Nanobody variants against a putative ATP-dependent zinc protease domain-containing protein

Target sequence: MKGSLLAASLAALLHLAAAAAEKRVIGGVEEVILLPWGVRLPARIDTGAAGSSLDAREVRVAGKEVELRLAPEFGGRTMRLPILRWRTIKTPEGKGRRPVVRLEVCLGPERIVTEVNINDRSDLEHPFLAGRNLLAGRFVVDAERRQILPPQCPLGPRPR

Starting nanobody (VHH) sequence: QVQLQESGGGLVQAGGSLRLSCAASGNTFNIINMGWYRQAPGKERELVAGIWIDGEPNYADSVKGRFTISRDNAKNTVYLQMNSLKPEDTAVYYCAVSRNINGSGVSSMQYWGQGTQVTVSS

The target is a putative ATP-dependent zinc protease domain-containing protein from unclassified Candidatus Tectomicrobia, possibly just one domain of it. Residues are numbered sequentially along each chain, without an antibody scheme. All structures and binding outcomes here come from computation, and none has been measured.

The site lies mostly on strands of the target, where the hydrophobic Val59, Val61, Trp86 and Pro99 sit among charged residues such as Arg60, Arg97 and Asp120. In the starting binder's CDR1, Phe29, Asn30 and Ile32 cover target residues Val59 to Val61. In CDR2, Trp52, Ile53, Asp54 and Glu56 gather around target Trp86 and Arg97. From CDR3, Ile101 reaches target Val59, Arg98, Pro99, Asn119 and Asp120. This design is the first running best.

1. For the N100R, N102Y and G105S variant, predicted binding is about the same as for the starting design. In CDR3, Arg100 forms a salt bridge with target Asp120, Tyr102 rests against target Arg121, and Ser105 makes a backbone hydrogen bond with target Glu93. Binder residues 101 and 102, however, lose their backbone hydrogen bonds to target Arg98, so gains and losses may cancel. The changes are not kept.

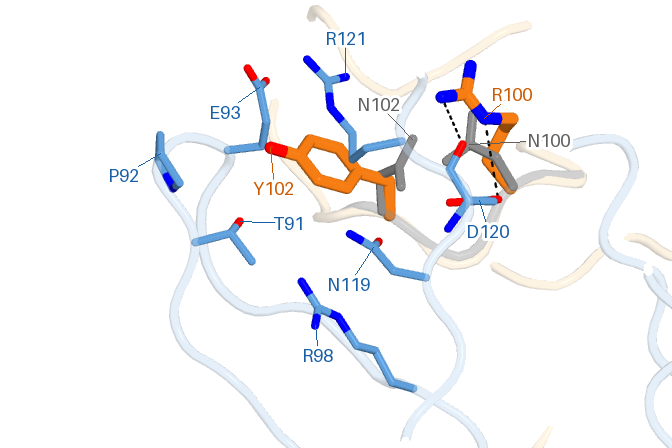
N102Y and N100R near target Glu93, Arg98, Asp120 and Arg121, with old side chains in gray, new ones in orange and target residues in blue. Each close-up shows one of several predicted models, with close polar atoms joined by dashes; the text goes by what most predictions agree on, which may be fewer bonds.

2. What S104W does is reduce predicted binding. Ser104 in CDR3 only grazes target Lys95, and with tryptophan there the binder cannot be placed reliably. The large ring may not fit this part of the loop, but no contacts are available to confirm that.

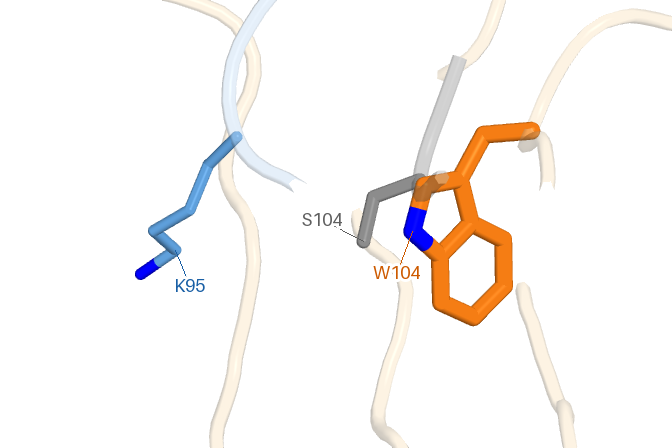
S104W beside target Lys95.

3. Carrying I101L, the binder is predicted to hold the target more strongly than the running best does. Leu101 in CDR3 still lies against target Val59, Pro99 and Asp120, and exchanges target Arg98 and Asn119 for Trp86 and Arg97. Its backbone now hydrogen-bonds to target Arg97 and Asp120 in place of Arg98. Leucine branches one carbon farther from the backbone than isoleucine, which may let it settle more comfortably into this hydrophobic patch. I101L is carried forward.

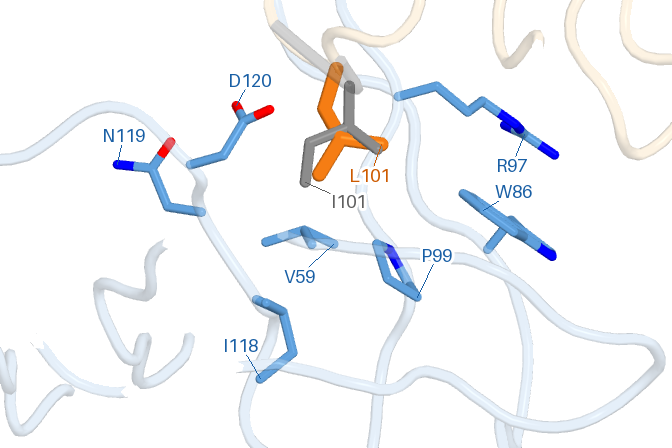
I101L among target Val59, Trp86, Arg97, Pro99 and Asp120.

4. For the D54E variant, the modelled interface binds worse. Like Asp54, Glu54 in CDR2 leans on target Trp86 and forms a salt bridge with target Arg97, so the contacts do not explain the drop. The extra methylene may make the same pairing more strained.

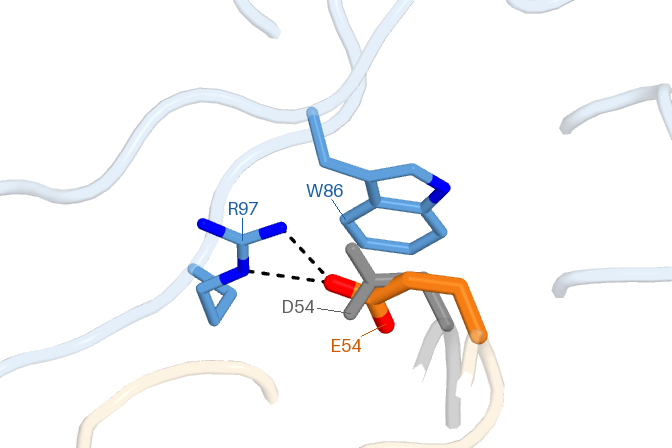
D54E with target Trp86 and Arg97.

5. The effect of L101R is to lower computed binding. Arg101 in CDR3 gains a salt bridge with target Asp120 and retains both the contact with target Val59 and the backbone bond to target Arg97. It gives up leucine's packing against target Trp86, Arg97 and Pro99. A charge pair seems to be poor compensation for that close fit, and Leu101 stays.

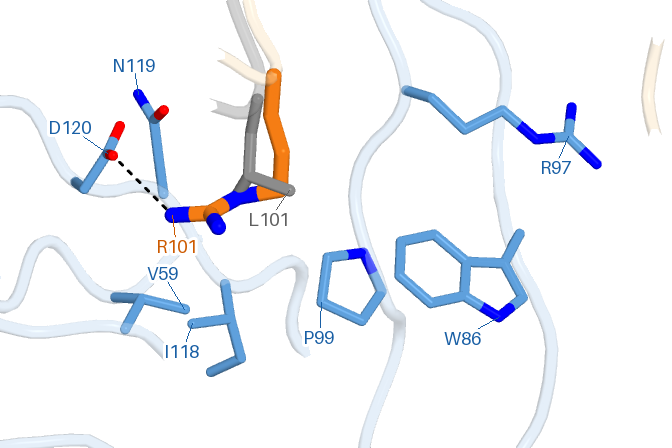
L101R among target Val59, Trp86, Arg97, Pro99 and Asp120.

6. With F29H, D54F and E56L, the binder's predicted interaction is weaker than that of the running best. His29 in CDR1 only brushes target Arg60, on which Phe29 rests. In CDR2, Phe54 still meets target Trp86 and Leu56 still meets target Arg97, but the salt bridge is gone. Binder Trp52 shifts from target Gly96 to Trp86, while binder Ile53 and Leu101 lose target Trp86 and Pro99, respectively. Removing both acids beside an arginine is a plausible cause, though no single change can be blamed.

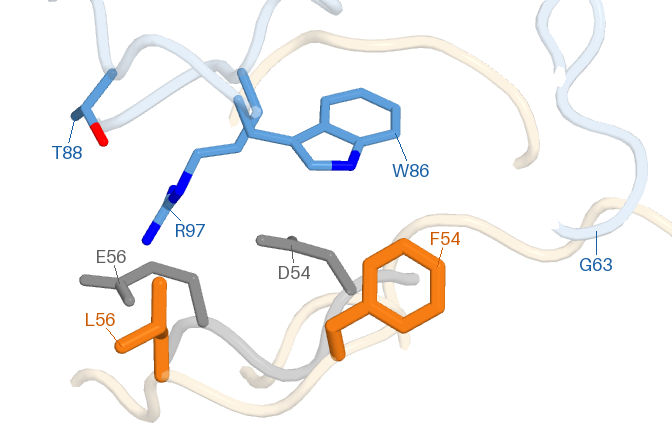
D54F and E56L near target Trp86, Thr88 and Arg97.

7. For the D54T variant, binding is predicted to be far worse, and the complex has no dependable arrangement. Threonine is neutral and branches close to the backbone, so it cannot reproduce the salt bridge from binder Asp54 to target Arg97. Taken with D54E, this suggests that the CDR2 position needs both aspartate's charge and its short reach.

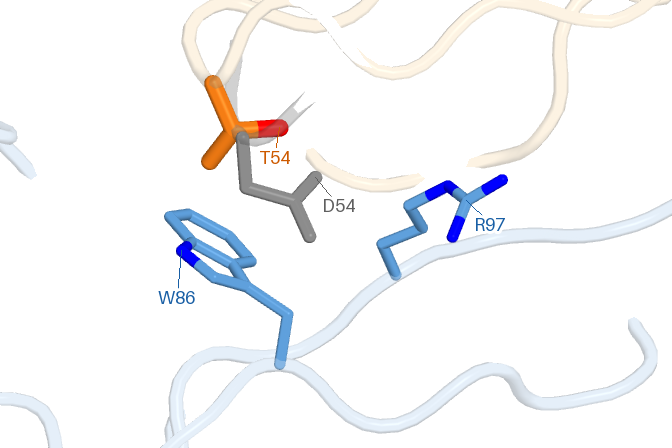
D54T with target Trp86 and Arg97.

8. What N30S, L101Y and S108A do together is boost predicted binding. In CDR1, Asn30 hydrogen-bonds to the target backbone at Val59 and Val61, whereas Ser30 does so at Glu58 and Val59 and adds a backbone-to-backbone bond with Val59. Binder Phe29 and Ile32 pick up target Glu58 and Val59, respectively. In CDR3, Tyr101 leaves target Val59 and Trp86 for Arg98 and Asn119 while keeping its backbone bond to target Arg97. Binder Ala108 touches target Glu93, where serine has no lasting partner. The credit cannot be divided, and all three changes enter the running best.

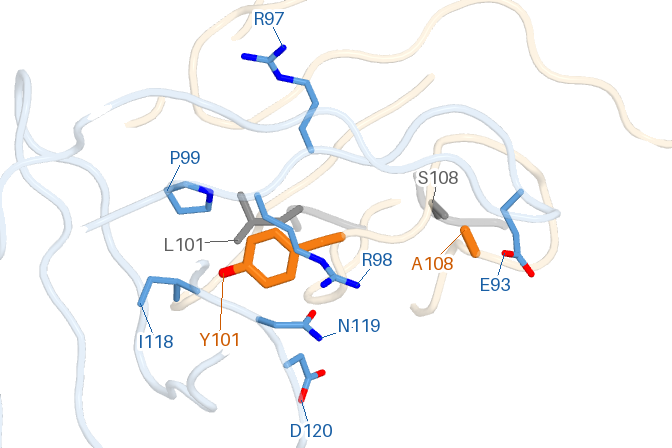
L101Y and S108A with target Glu93, Arg97, Arg98, Pro99, Asn119 and Asp120.

9. Carrying S30A, the binder forms a far weaker modelled interaction than the running best. Ala30 sits against target Arg60 and makes none of serine's hydrogen bonds to target Glu58 and Val59. Its CDR1 neighbours Phe29 and Ile32 lose those same target residues, and binder Tyr101 trades target Asn119 for Val59. Since only a hydroxyl is removed, that group probably holds CDR1 against the target backbone.

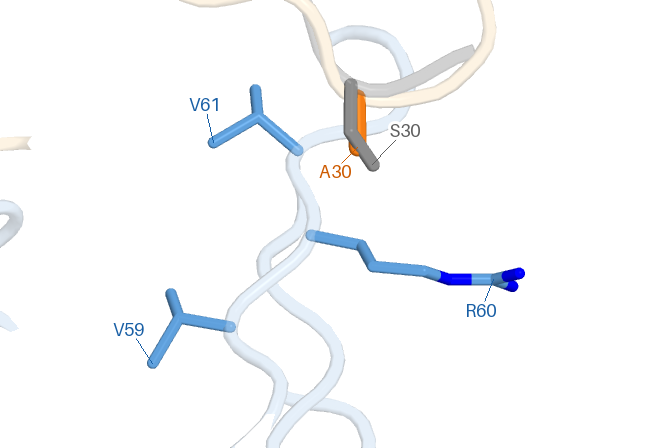
S30A near target Val59, Arg60 and Val61, with the old binder laid onto the new pose.

10. For the N58D variant, the interface is computed to bind worse. Neither asparagine nor aspartate at this CDR2 position stays in touch with the target, so direct contacts offer no explanation. Asn58 is retained.

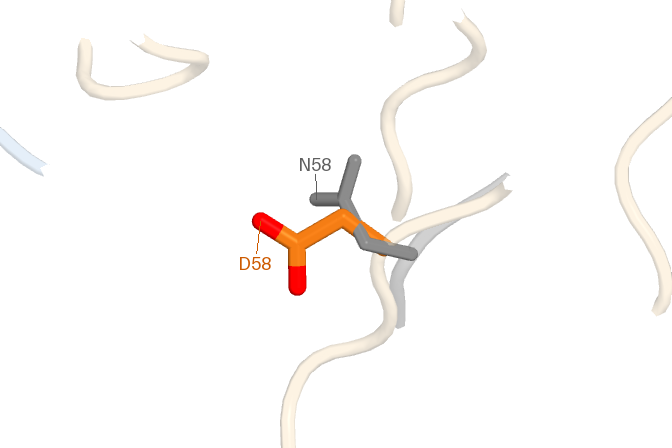
N58D, with no target residue close enough to be drawn.

11. The combined effect of S30D, G103R and S107E is a large drop in predicted binding. Asp30 in CDR1 loses the hydrogen bonds to target Glu58 and Val59 and only skims target Arg60. In CDR3, Arg103 lies against target Glu93, Glu107 finds no consistent partner, and Tyr101 moves off target Arg97 toward Val59 and Val61. A charged aspartate side chain, like alanine's, cannot donate a hydrogen bond to a backbone carbonyl. That fits the S30A result, although the CDR3 changes may contribute too.

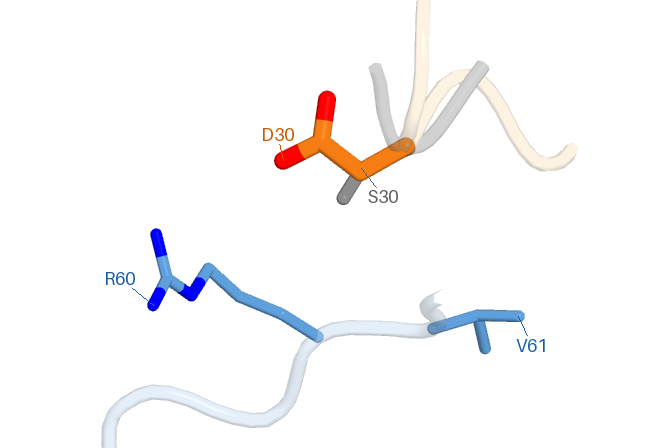
S30D near target Arg60 and Val61, with the old binder superimposed on the new pose.

12. With D54T, E56D and N102D, the expected interaction is far weaker than that of the running best. Before the changes, binder Asp54 and Glu56 engage target Arg97, and the backbone of binder Asn102 hydrogen-bonds to target Thr91. Afterwards, the binder's position is too uncertain to read contacts from. D54T alone is very damaging in variant 7 and could be enough here, so little can be concluded about the other two.

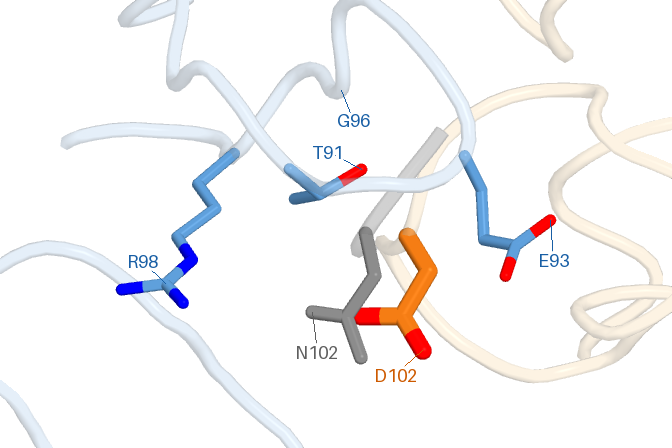
N102D near target Thr91, Glu93, Gly96 and Arg98.

13. For the F29M, Y101R and S104R variant, modelled binding is far worse. Arg101 in CDR3 again pairs with target Asp120, but it sheds tyrosine's broad packing and brings a positive charge close to target Arg98. Binder Arg104 loses serine's backbone bond to target Glu93. In CDR1, Met29 meets target Ala62 instead of Glu58, and Ser30 redirects its hydroxyl to the backbone of target Val61. The result agrees with L101R, but all three changes may share in it.

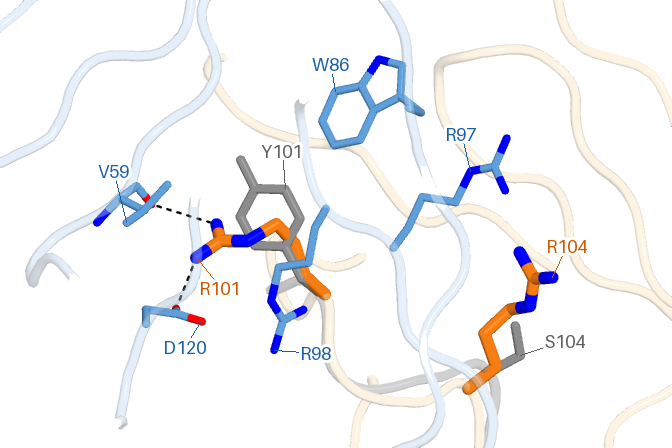
Y101R and S104R with target Val59, Trp86, Arg97, Arg98 and Asp120, the old binder overlaid on the new pose.

14. What N100Y does is sharply reduce predicted binding. Asn100 in CDR3 has no persistent target contact, and the variant yields no trustworthy complex, so contacts cannot account for the loss. Arginine is tolerated here in variant 1, alongside other changes, which argues against size alone. A rigid aromatic ring may disturb the loop that presents binder residue 101.

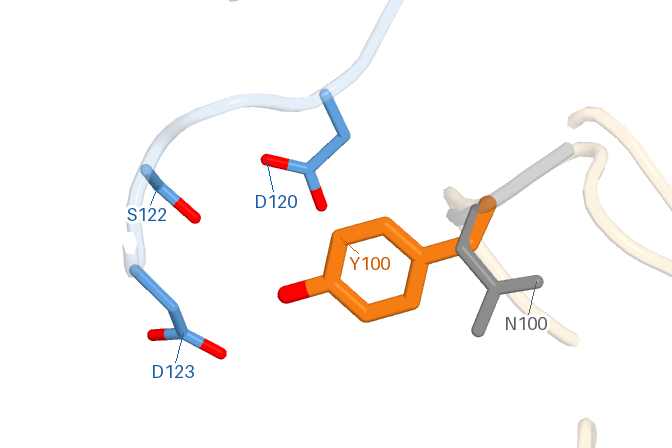
N100Y near target Asp120, Ser122 and Asp123, with the variant laid onto the earlier design's pose.

15. Carrying R99H, Y101L and S104N, the binder has a stronger computed interaction than the running best. In CDR3, Asn104 keeps the backbone bond to target Glu93 and also lies against target Lys95, bonding to its backbone through both main chain and side chain. Leu101 contacts target Val59, Pro99, Asn119 and Asp120, and its backbone bond moves from target Arg97 to Asp120. Binder residue 99 is marginal before and after. In CDR1, Ser30 switches from the backbone of target Glu58 and Val59 to that of Val61. The added grip on Lys95 is a plausible source of the gain, but it is not tested alone. All three changes are carried forward.

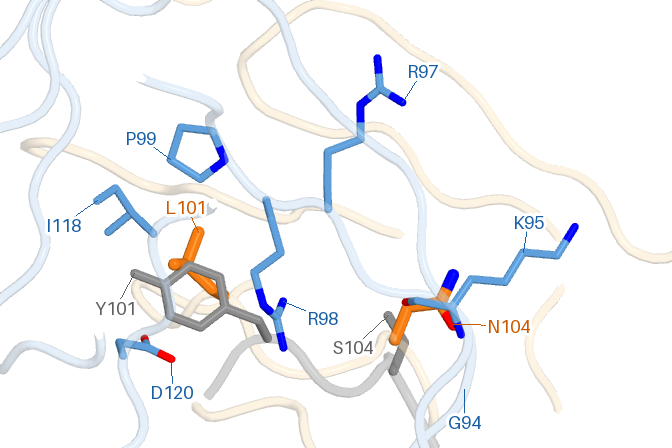
Y101L and S104N with target Gly94, Lys95, Arg97, Pro99 and Asp120.

16. For the E56N variant, the interface is predicted to bind worse. Asn56 in CDR2 remains against target Arg97 and hydrogen-bonds to target Lys95, as does the backbone of binder Pro57. Binder Leu101 also gains target Trp86. These added contacts do not explain a loss. Glutamate's negative charge may be useful near the two basic target residues even without a salt bridge.

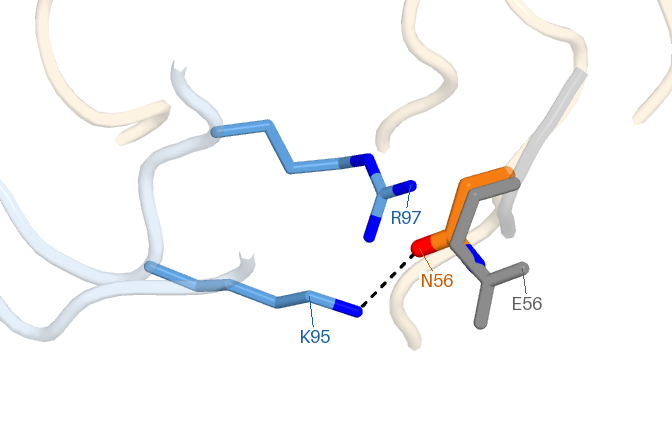
E56N beside target Lys95 and Arg97.

17. What N58D does on this running best is leave predicted binding about as it was. Unlike in variant 10, Asp58 in CDR2 reaches target Lys95 and forms a salt bridge. Such a pair may do little more than repay the cost of taking water away from both charges. The change is not kept.

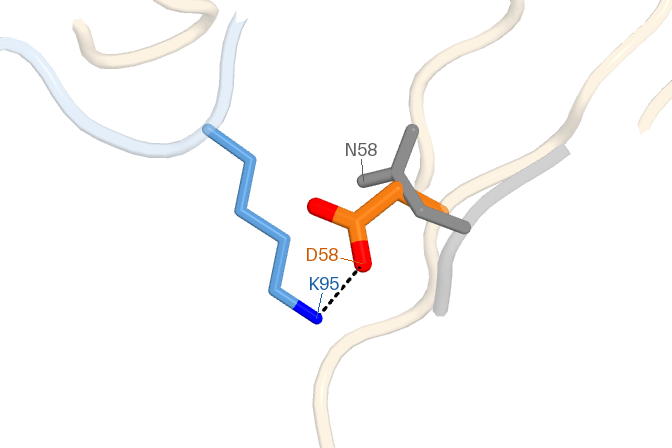
N58D beside target Lys95.

18. With E56N, N58D and N100S, the binder's modelled interaction roughly matches that of the running best. In CDR2, Asn56 hydrogen-bonds to target Arg97 and Asp58 pairs with target Lys95. In CDR3, Ser100 hydrogen-bonds to target Asp120, which asparagine hardly reaches. Since E56N alone is unfavorable, its companions appear to compensate, perhaps by restoring negative charge to CDR2 or through the serine's bond. The running best is unchanged.

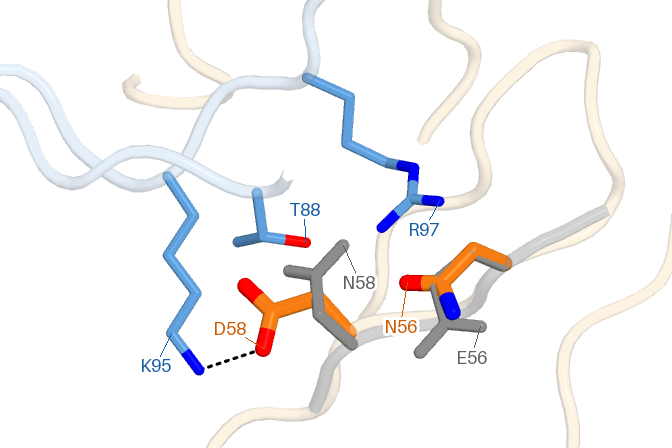
E56N and N58D with target Thr88, Lys95 and Arg97.

The best design overall is variant 15, which differs from the start by N30S, R99H, I101L, S104N and S108A. It is predicted to bind far better than the starting nanobody, and its interface is modelled with confidence.

Final sequence: QVQLQESGGGLVQAGGSLRLSCAASGNTFSIINMGWYRQAPGKERELVAGIWIDGEPNYADSVKGRFTISRDNAKNTVYLQMNSLKPEDTAVYYCAVSHNLNGNGVSAMQYWGQGTQVTVSS

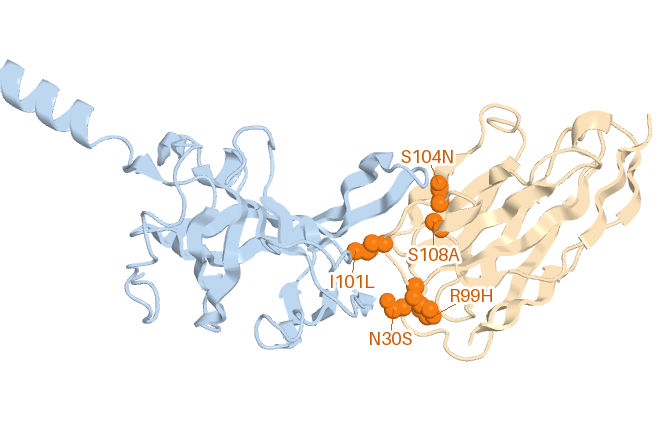
The whole final complex, with the target in pale blue, the binder in pale orange and side chains that differ from the start as orange spheres.

Against this target, the predictions favor a binder that combines hydrogen bonds to the target backbone with hydrophobic packing. In CDR1, they favor a small hydrogen-bond donor such as Ser30, with Phe29 and Ile32 covering target Arg60 to Ala62. In CDR2, they favor Asp54 against target Trp86 and Arg97, supported by packing from Trp52 and Ile53 and a nearby acid such as Glu56. In CDR3, they favor an uncharged, largely hydrophobic residue at 101 over target Pro99, with leucine the best supported and tyrosine also accommodated. Binder Asn104, Gly105 and Ala108 suit the target's Glu93 to Lys95 stretch, though their separate contributions are unresolved.

The predictions disfavor alanine and probably aspartate at binder position 30, every tested replacement of Asp54, tyrosine at 100, arginine at 101 and bulky side chains at 104. They also give little reason to add salt bridges for their own sake, since no variant with a new one to target Lys95 or Asp120 improves on the running best.